Interviewer: The target is a tetratricopeptide repeat protein from Cyanophyceae, possibly a single domain of it, and the binder is a nanobody.

Target: MYNDRGLAQFNLQNYEGAIADFSLAIRLNANDARAYYNRGCACQKHGDEHNAIHDFTQSLRLNPVNVAAYVNRGLARYQLGYQQAAIADLQQAAQGYLHQGETAACHKLLKLLQIQRDTTEWQIASIDA

Starting design: QVQLQESGGGLVQPGGSLRLSCAASGSIADALMVGWYRQAPGKQREPVAISELNGELDYAEPVKGRFTISRDNAQNKVYLQMNSLKPEDTAVYYCWLLNPETRKISWGQGTQVTVSS

Here is the predicted structure of the unmutated complex.
Amino acid sequence: MYNDRGLAQFNLQNYEGAIADFSLAIRLNANDARAYYNRGCACQKHGDEHNAIHDFTQSLRLNPVNVAAYVNRGLARYQLGYQQAAIADLQQAAQGYLHQGETAACHKLLKLLQIQRDTTEWQIASIDA
Amino acid sequence: QVQLQESGGGLVQPGGSLRLSCAASGSIADALMVGWYRQAPGKQREPVAISELNGELDYAEPVKGRFTISRDNAQNKVYLQMNSLKPEDTAVYYCWLLNPETRKISWGQGTQVTVSS
């Protein structure tokens, strides 16, 4: 219910409203890894990288195989200037893509790691509908 | 809103050490993150160190291996141990905390660290 409304708010670029709805989803079910992931995405779009890192970390504690959460946490860490932690997250994501047979995504991520220190060209992974 | 006050700054010789302390007016045990930022004269603020709720510690590259963040939840204090100090570490150092209820950052007032050759 609140996850669906939060997704709609996110797609309308109302990131404050999306964050509020995903927060309600978490209040109703504190073990909802998807709601943490989605709130993290909304926080990133809103420019709140500290809350995004926290939310992706909670999402990964609850669902350790969510490759998109590693990507997005890595991007948030890089944005804040924690380059080594960011690289570690993005390397974990690349391994996750490879394990899942997503070789094109893995290669794209590794190429970005190789040739770019500035992550402005990296897109935040899609919110989990 | 939790109030934060830094202490322990000062003048130190290159290669020396300082320990910064940050006293919080409330509990830090449930803080989503605590950390340190610094701002050198004429430069933008930059990250120094983060202590995340899950126990992970992250450091900015210029300070990695030389600085250690820690916290004492019982005393509601955050620390930054700064070793092998260099002139480029000269800055105002700010403690900060991400509040679990408001999800807003509380900032301290800053403490000056000067490393003079």
């Amino acid at each position: 219910m609140y996850n669906d409304r939060g997704l709609a708010q996110f797609n309308l670029q109302n990131y404050e409203g999306a964050i509020a709805d995903f927060s309600l989803a978490i209040r109703l079910n504190a073990n909802d890894a998807r709601a943490y992931y989605n709130r993290g995405c909304a926080c990133q779009k809103h420019g709140d990288e500290h809350n995004a890192i926290h939310d992706f970390t909670q999402s990964l504690r609850l669902n350790p195989v969510n490759v998109a959460a590693y990507v997005n946490r890595g991007l948030a860490r890089y944005q804040l200037g924690y380059q080594q932690a960011a690289i570690a997250d993005l390397q974990q994501a690349a391994q996750g893509y490879l394990h899942q047979g997503e070789t094109a995504a893995c290669h794209k991520l590794l190429k970005l790691l190789q040739i770019q220190r500035d992550t402005t060209e990296w897109q935040i992974a899609s919110i989990d509908a | 809103q939790v109030q934060l006050q830094e202490s322990g700054g000062g003048l130190v010789q290159p290669g020396g050490s300082l320990r910064l302390s940050c006293a919080a007016s409330g509990s830090i045990a449930d803080a989503l993150m605590v950390g340190w930022y610094r701002q050198a004269p004429g430069k933008q603020r930059e990250p120094v160190a983060i202590s995340e709720l899950n126990g992970e510690l992250d450091y900015a590259e210029p300070v990695k291996g030389r600085f250690t963040i820690s916290r004492d939840n019982a005393q509601n204090k955050v620390y930054l141990q700064m070793n092998s100090l260099k002139p480029e570490d000269t800055a105002v150092y700010y403690c900060w905390l991400l509040n679990p209820e408001t999800r807003k950052i509380s900032w301290g007032q800053g403490t000056q660290v000067t490393v003079s050759s």

How does the nanobody sit?

Designer: The structures and binding effects, however plausible, are computed rather than measured. Numbering runs sequentially along each chain, with no antibody scheme.

From CDR1, Leu32 rests on target His54, and Met33 on target His50 and Ile53. CDR3 gathers Trp96, Leu98 and Ile105 around that same His50, while its Arg103 pairs with target Asp55. The binder's Pro47, Ile50 and Asp58 meet Tyr82 in a target loop, and CDR2's Glu52, Glu56 and Asp58 form salt bridges with target Arg77. This design is the template until a candidate scores above it.

Interviewer: What happens with Leu32Ile?

Designer: It is predicted to bind worse. Leucine lies against target His54, and isoleucine branches closer to the backbone, which may fit less well there. The candidate has no reliable pose, so its contacts cannot confirm that.

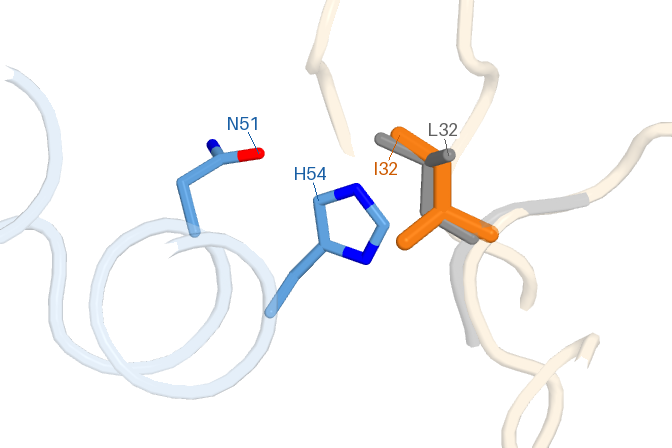
Leu32Ile near target Asn51 and His54, with the old side chain gray, the new one orange and target residues blue. Only one of the repeated predictions is pictured each time, with dashes for its possible hydrogen bonds; a bond that most other predictions lack is treated as absent in the text.

Interviewer: And Leu32Ile together with Arg103Ile?

Designer: That scores far below the template. Arg103 hydrogen-bonds to target Asn51 as well as pairing with Asp55, and an isoleucine side chain can do neither. The new placement is uncertain, but the drop exceeds that for Leu32Ile alone, suggesting that the arginine matters.

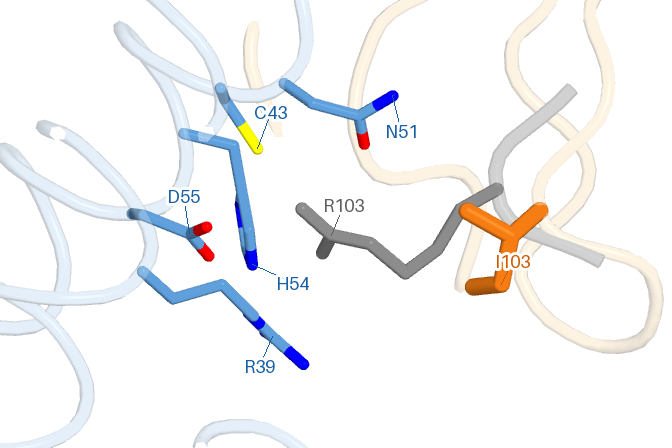
Arg103Ile laid onto the template's pose, with target Arg39, Cys43, Asn51, His54 and Asp55.

Interviewer: What about Leu98Ile, in CDR3?

Designer: The modelled interface deteriorates sharply. Leu98 fits against His50 and Asn51 on a target helix, and with isoleucine no dependable arrangement emerges. The two side chains share their size and hydrophobic character, so shape is the likely problem.

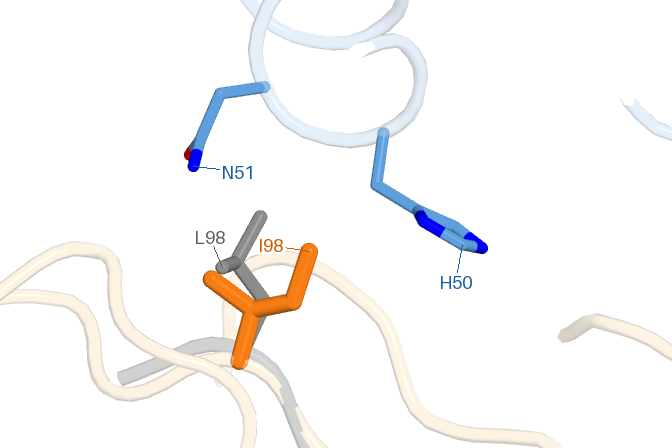
Leu98Ile beside target His50 and Asn51.

Interviewer: How do Leu32His and Trp96Gln fare together?

Designer: The pair is predicted to bind far worse. The original side chains cover target His54 and His50, respectively, and more polar replacements may give up that packing. The candidate cannot be placed with confidence, and neither replacement can be singled out.

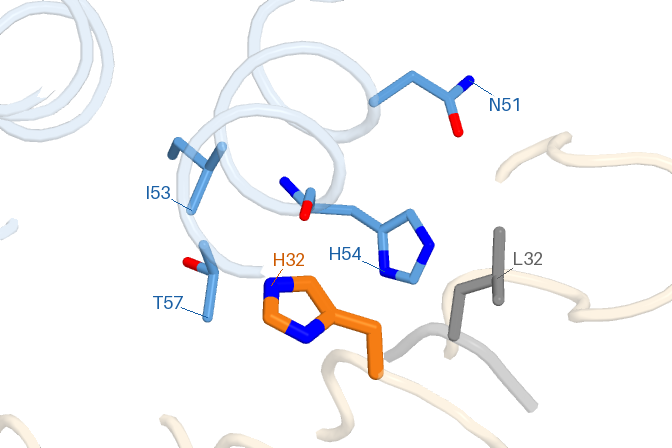
Leu32His with target Asn51, Ile53, His54 and Thr57.

Interviewer: And Tyr59Pro with Arg103Gly?

Designer: This candidate scores far below the template. Tyr59 in CDR2 only grazes target Tyr82, but proline could distort the backbone, while glycine removes the side chain that reaches target Asp55. Either or both could be responsible, and there is no trustworthy pose to inspect.

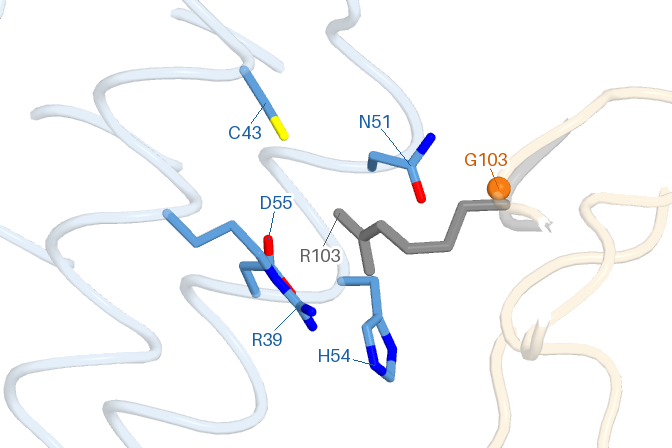
Arg103Gly overlaid on the template's pose, with target Arg39, Cys43, Asn51, His54 and Asp55.

Interviewer: What does Trp96Tyr do?

Designer: It is predicted to bind worse. Tyrosine still touches target His50, so the contacts alone do not explain the loss. Tryptophan's broader ring system may cover the histidine more fully.

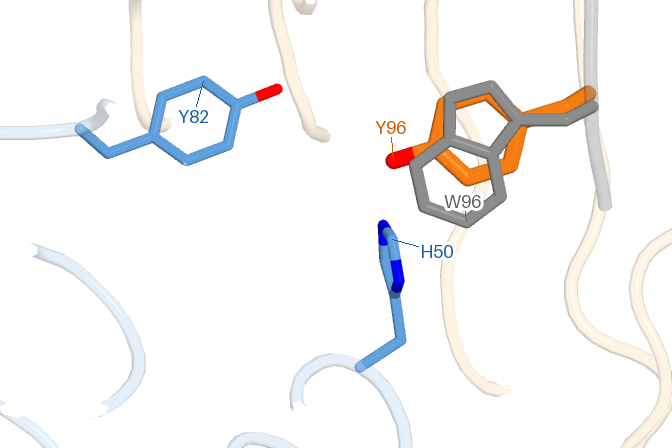
Trp96Tyr near target His50 and Tyr82.

Interviewer: What about Glu56Pro, in CDR2?

Designer: The modelled interface improves, and this becomes the template. Position 56 trades its salt bridge with target Arg77 for packing against that residue. Nearby, binder Asp58 gains contact with target Gln84, including a hydrogen bond to its backbone. Proline restricts the loop and may hold it in a shape that repays the lost charge pair.

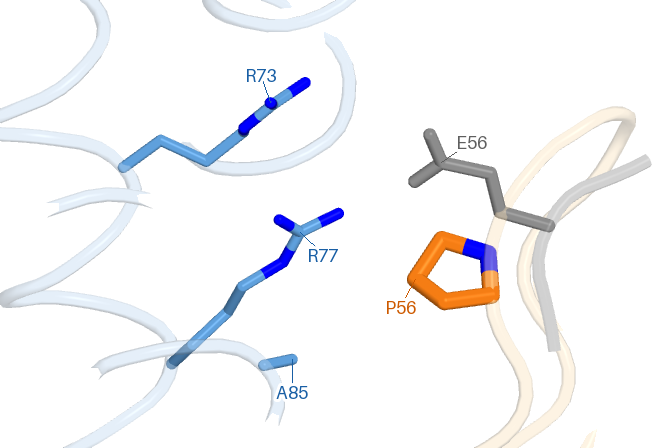
Glu56Pro with target Arg73, Arg77 and Ala85.

Interviewer: And Met33Gln, in CDR1?

Designer: It scores above the template and is carried forward with Pro56. Methionine simply leans on target His50 and Ile53. Glutamine stays against His50 and hydrogen-bonds to both its side chain and its backbone, while framework Tyr37 gains a hydrogen bond to the same histidine.

Binder Pro56 loses its packing with target Arg77, and binder Arg103 loses a hydrogen bond to target Asn51. Satisfying the polar groups of His50 seems to outweigh those losses.

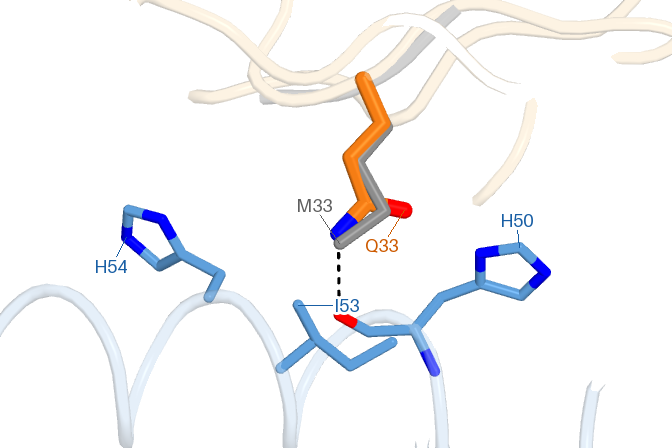
Met33Gln beside target His50, Ile53 and His54.

Interviewer: How does Leu98Phe do?

Designer: It is predicted to bind far worse. Phenylalanine keeps target His50 and Asn51 and also reaches His54. However, binder Gln33 shifts its packing from target His50 to Ile53, and binder Glu61 loses touch with target Gln83. The larger ring may crowd its neighbours, so an extra contact need not be a gain.

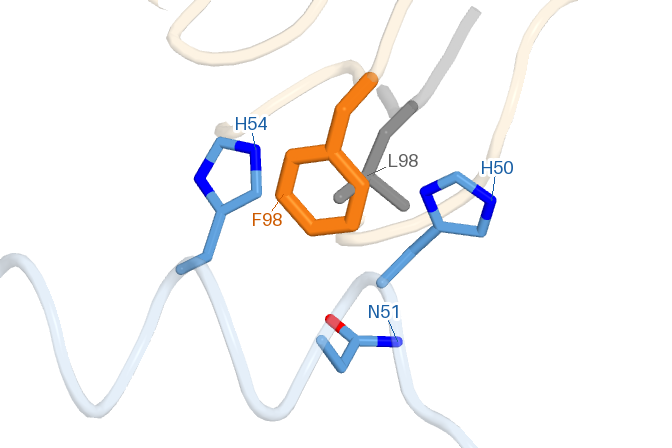
Leu98Phe with target His50, Asn51 and His54.

Interviewer: What about Ile50Val, in CDR2?

Designer: It scores below the template. Valine still meets target Tyr82, but binder Asp58 loses its packing and backbone hydrogen bond with target Gln84. The shorter side chain may support this part of the interface less well.

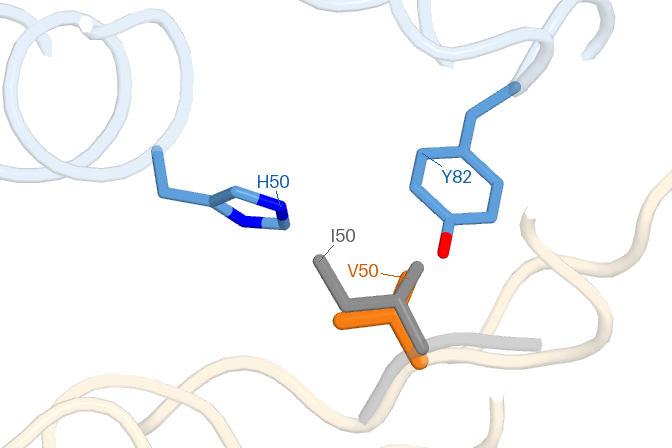
Ile50Val near target His50 and Tyr82.

Interviewer: And Arg103Leu?

Designer: The modelled interface deteriorates greatly, leaving no convincing pose. Arg103 sits near target Arg39, another positive charge, and leucine would remove that repulsion. It would also remove the salt bridge to target Asp55. This replacement isolates the position, and it suggests that arginine's reach and polar contacts are worth much more than the repulsion costs.

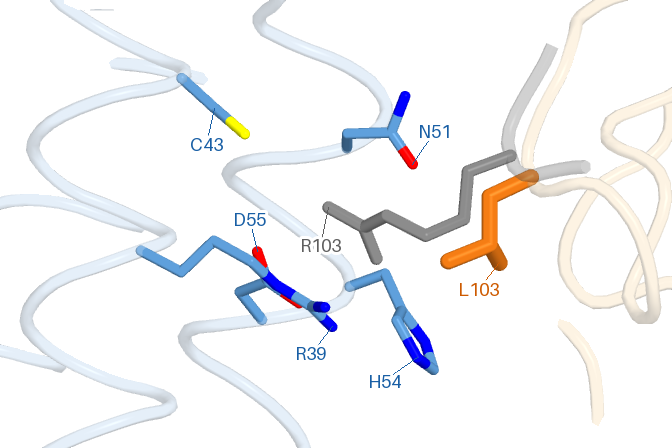
Arg103Leu laid onto the template's pose, with target Arg39, Cys43, Asn51, His54 and Asp55.

Interviewer: What happens with Leu98Val?

Designer: It scores far below the template. Valine keeps target His50 but no longer reaches Asn51. Binder Tyr37 also loses its hydrogen bond to His50, and binder Glu61 its contact with target Gln83. Taken with isoleucine and phenylalanine, this points to a space suited to leucine's particular length and branching.

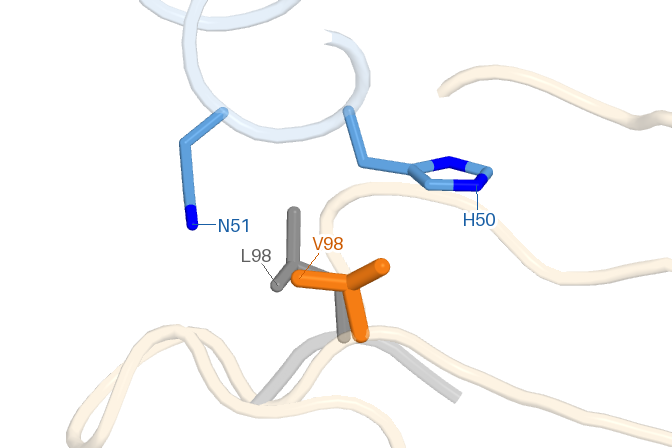
Leu98Val beside target His50 and Asn51.

Interviewer: How about Gln33Thr with Asp58Tyr?

Designer: The candidate is predicted to bind far worse, and its position on the target is unresolved. Threonine is probably too short to reproduce glutamine's hydrogen bonds to target His50. Tyrosine puts a bulky ring where aspartate bonds to the backbone of target Gln84 and Ala85. Their separate effects are unknown.

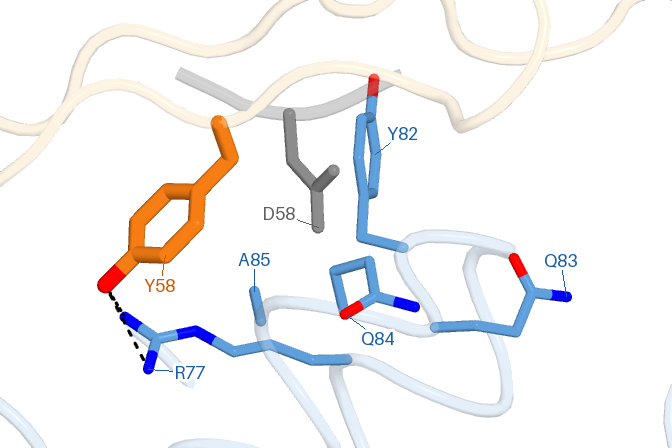
Asp58Tyr with target Arg77, Tyr82, Gln83, Gln84 and Ala85.

Interviewer: And Ile50Tyr?

Designer: The modelled interface deteriorates sharply. Tyrosine retains the contact with target Tyr82, binder Pro56 picks up target Ala85, and binder Glu61 loses target Gln83. Those modest shifts do not explain so large a drop, though a rigid ring with a polar tip may be hard to accommodate.

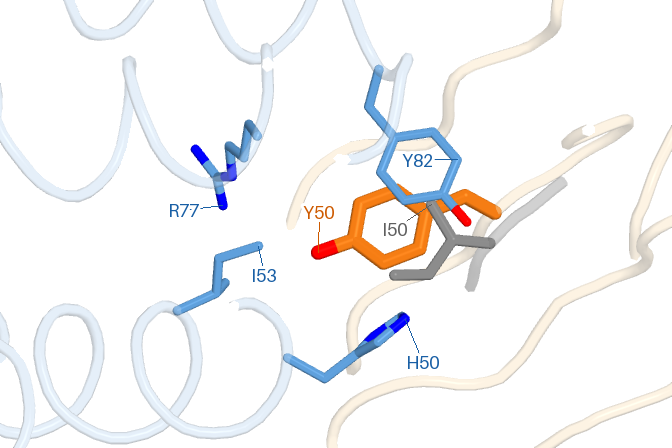
Ile50Tyr among target His50, Ile53, Arg77 and Tyr82.

Interviewer: What do Ile50Met and Pro56Asp do together?

Designer: They score above the template, and both are kept. Flexible methionine holds on to target Tyr82 and extends to target Ile53. Where proline only brushes target Arg77 and Ala85, aspartate forms a salt bridge with Arg77.

Meanwhile, binder Glu52 gives up its own bridge to Arg77, settles against target His54 and Thr57, and hydrogen-bonds to His54. Binder Asp58 loses its hold on target Gln84. The gain could come from wider hydrophobic packing, the rearranged acidic groups, or both.

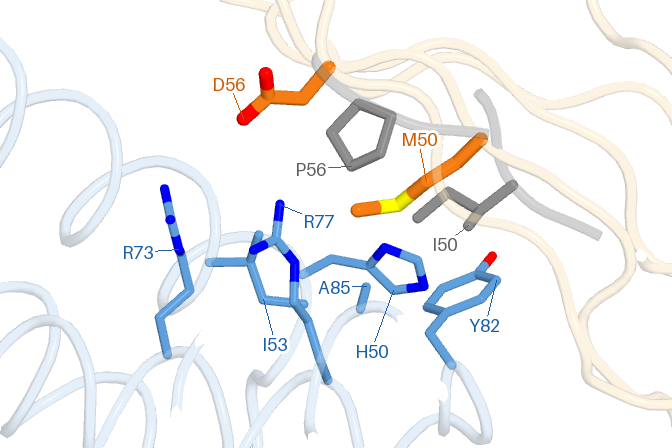
Ile50Met and Pro56Asp with target His50, Ile53, Arg73, Arg77, Tyr82 and Ala85.

Interviewer: Which design comes out best overall?

Designer: The one carrying Met33Gln, Ile50Met and Glu56Asp relative to the start, with aspartate superseding the interim proline. It is predicted to bind far better than the starting design, and its modelled interface is confident.

Final design: QVQLQESGGGLVQPGGSLRLSCAASGSIADALQVGWYRQAPGKQREPVAMSELNGDLDYAEPVKGRFTISRDNAQNKVYLQMNSLKPEDTAVYYCWLLNPETRKISWGQGTQVTVSS

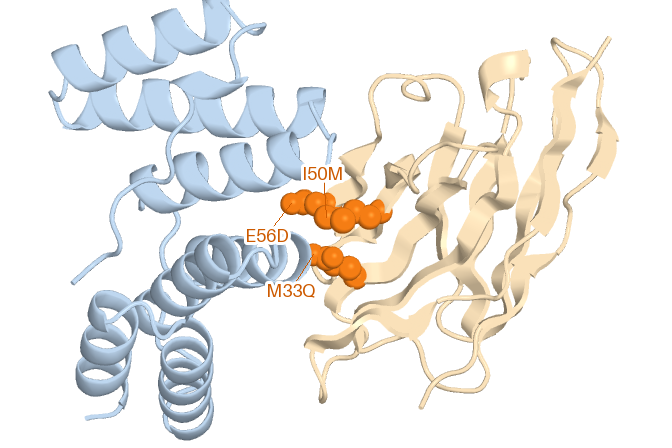
The whole final complex, with the target pale blue, the binder pale orange and side chains that differ from the start as orange spheres.

Interviewer: So what does this target want from a binder?

Designer: Around target His50, Asn51 and His54, the predictions favor close packing combined with well-placed hydrogen bonds. The binder's Leu32, Trp96, Leu98 and Ile105 supply the packing, while Gln33, Tyr37 and Glu52 give the histidines polar partners. Arginine is favored at binder position 103, where it reaches target Asn51 and Asp55.

At target Tyr82 and Arg77, they favor a sufficiently long, nonaromatic hydrophobic side chain at binder position 50, with acidic groups nearby. The best combination has Met50, Asp56 and Asp58, although proline's result shows that a charge at 56 is not essential.

They disfavor changing the size or branching of binder Leu98, stripping the charge from Arg103, shrinking Trp96, putting isoleucine at 32, or using valine or tyrosine at 50. On this surface, even a chemically conservative replacement can weaken predicted binding.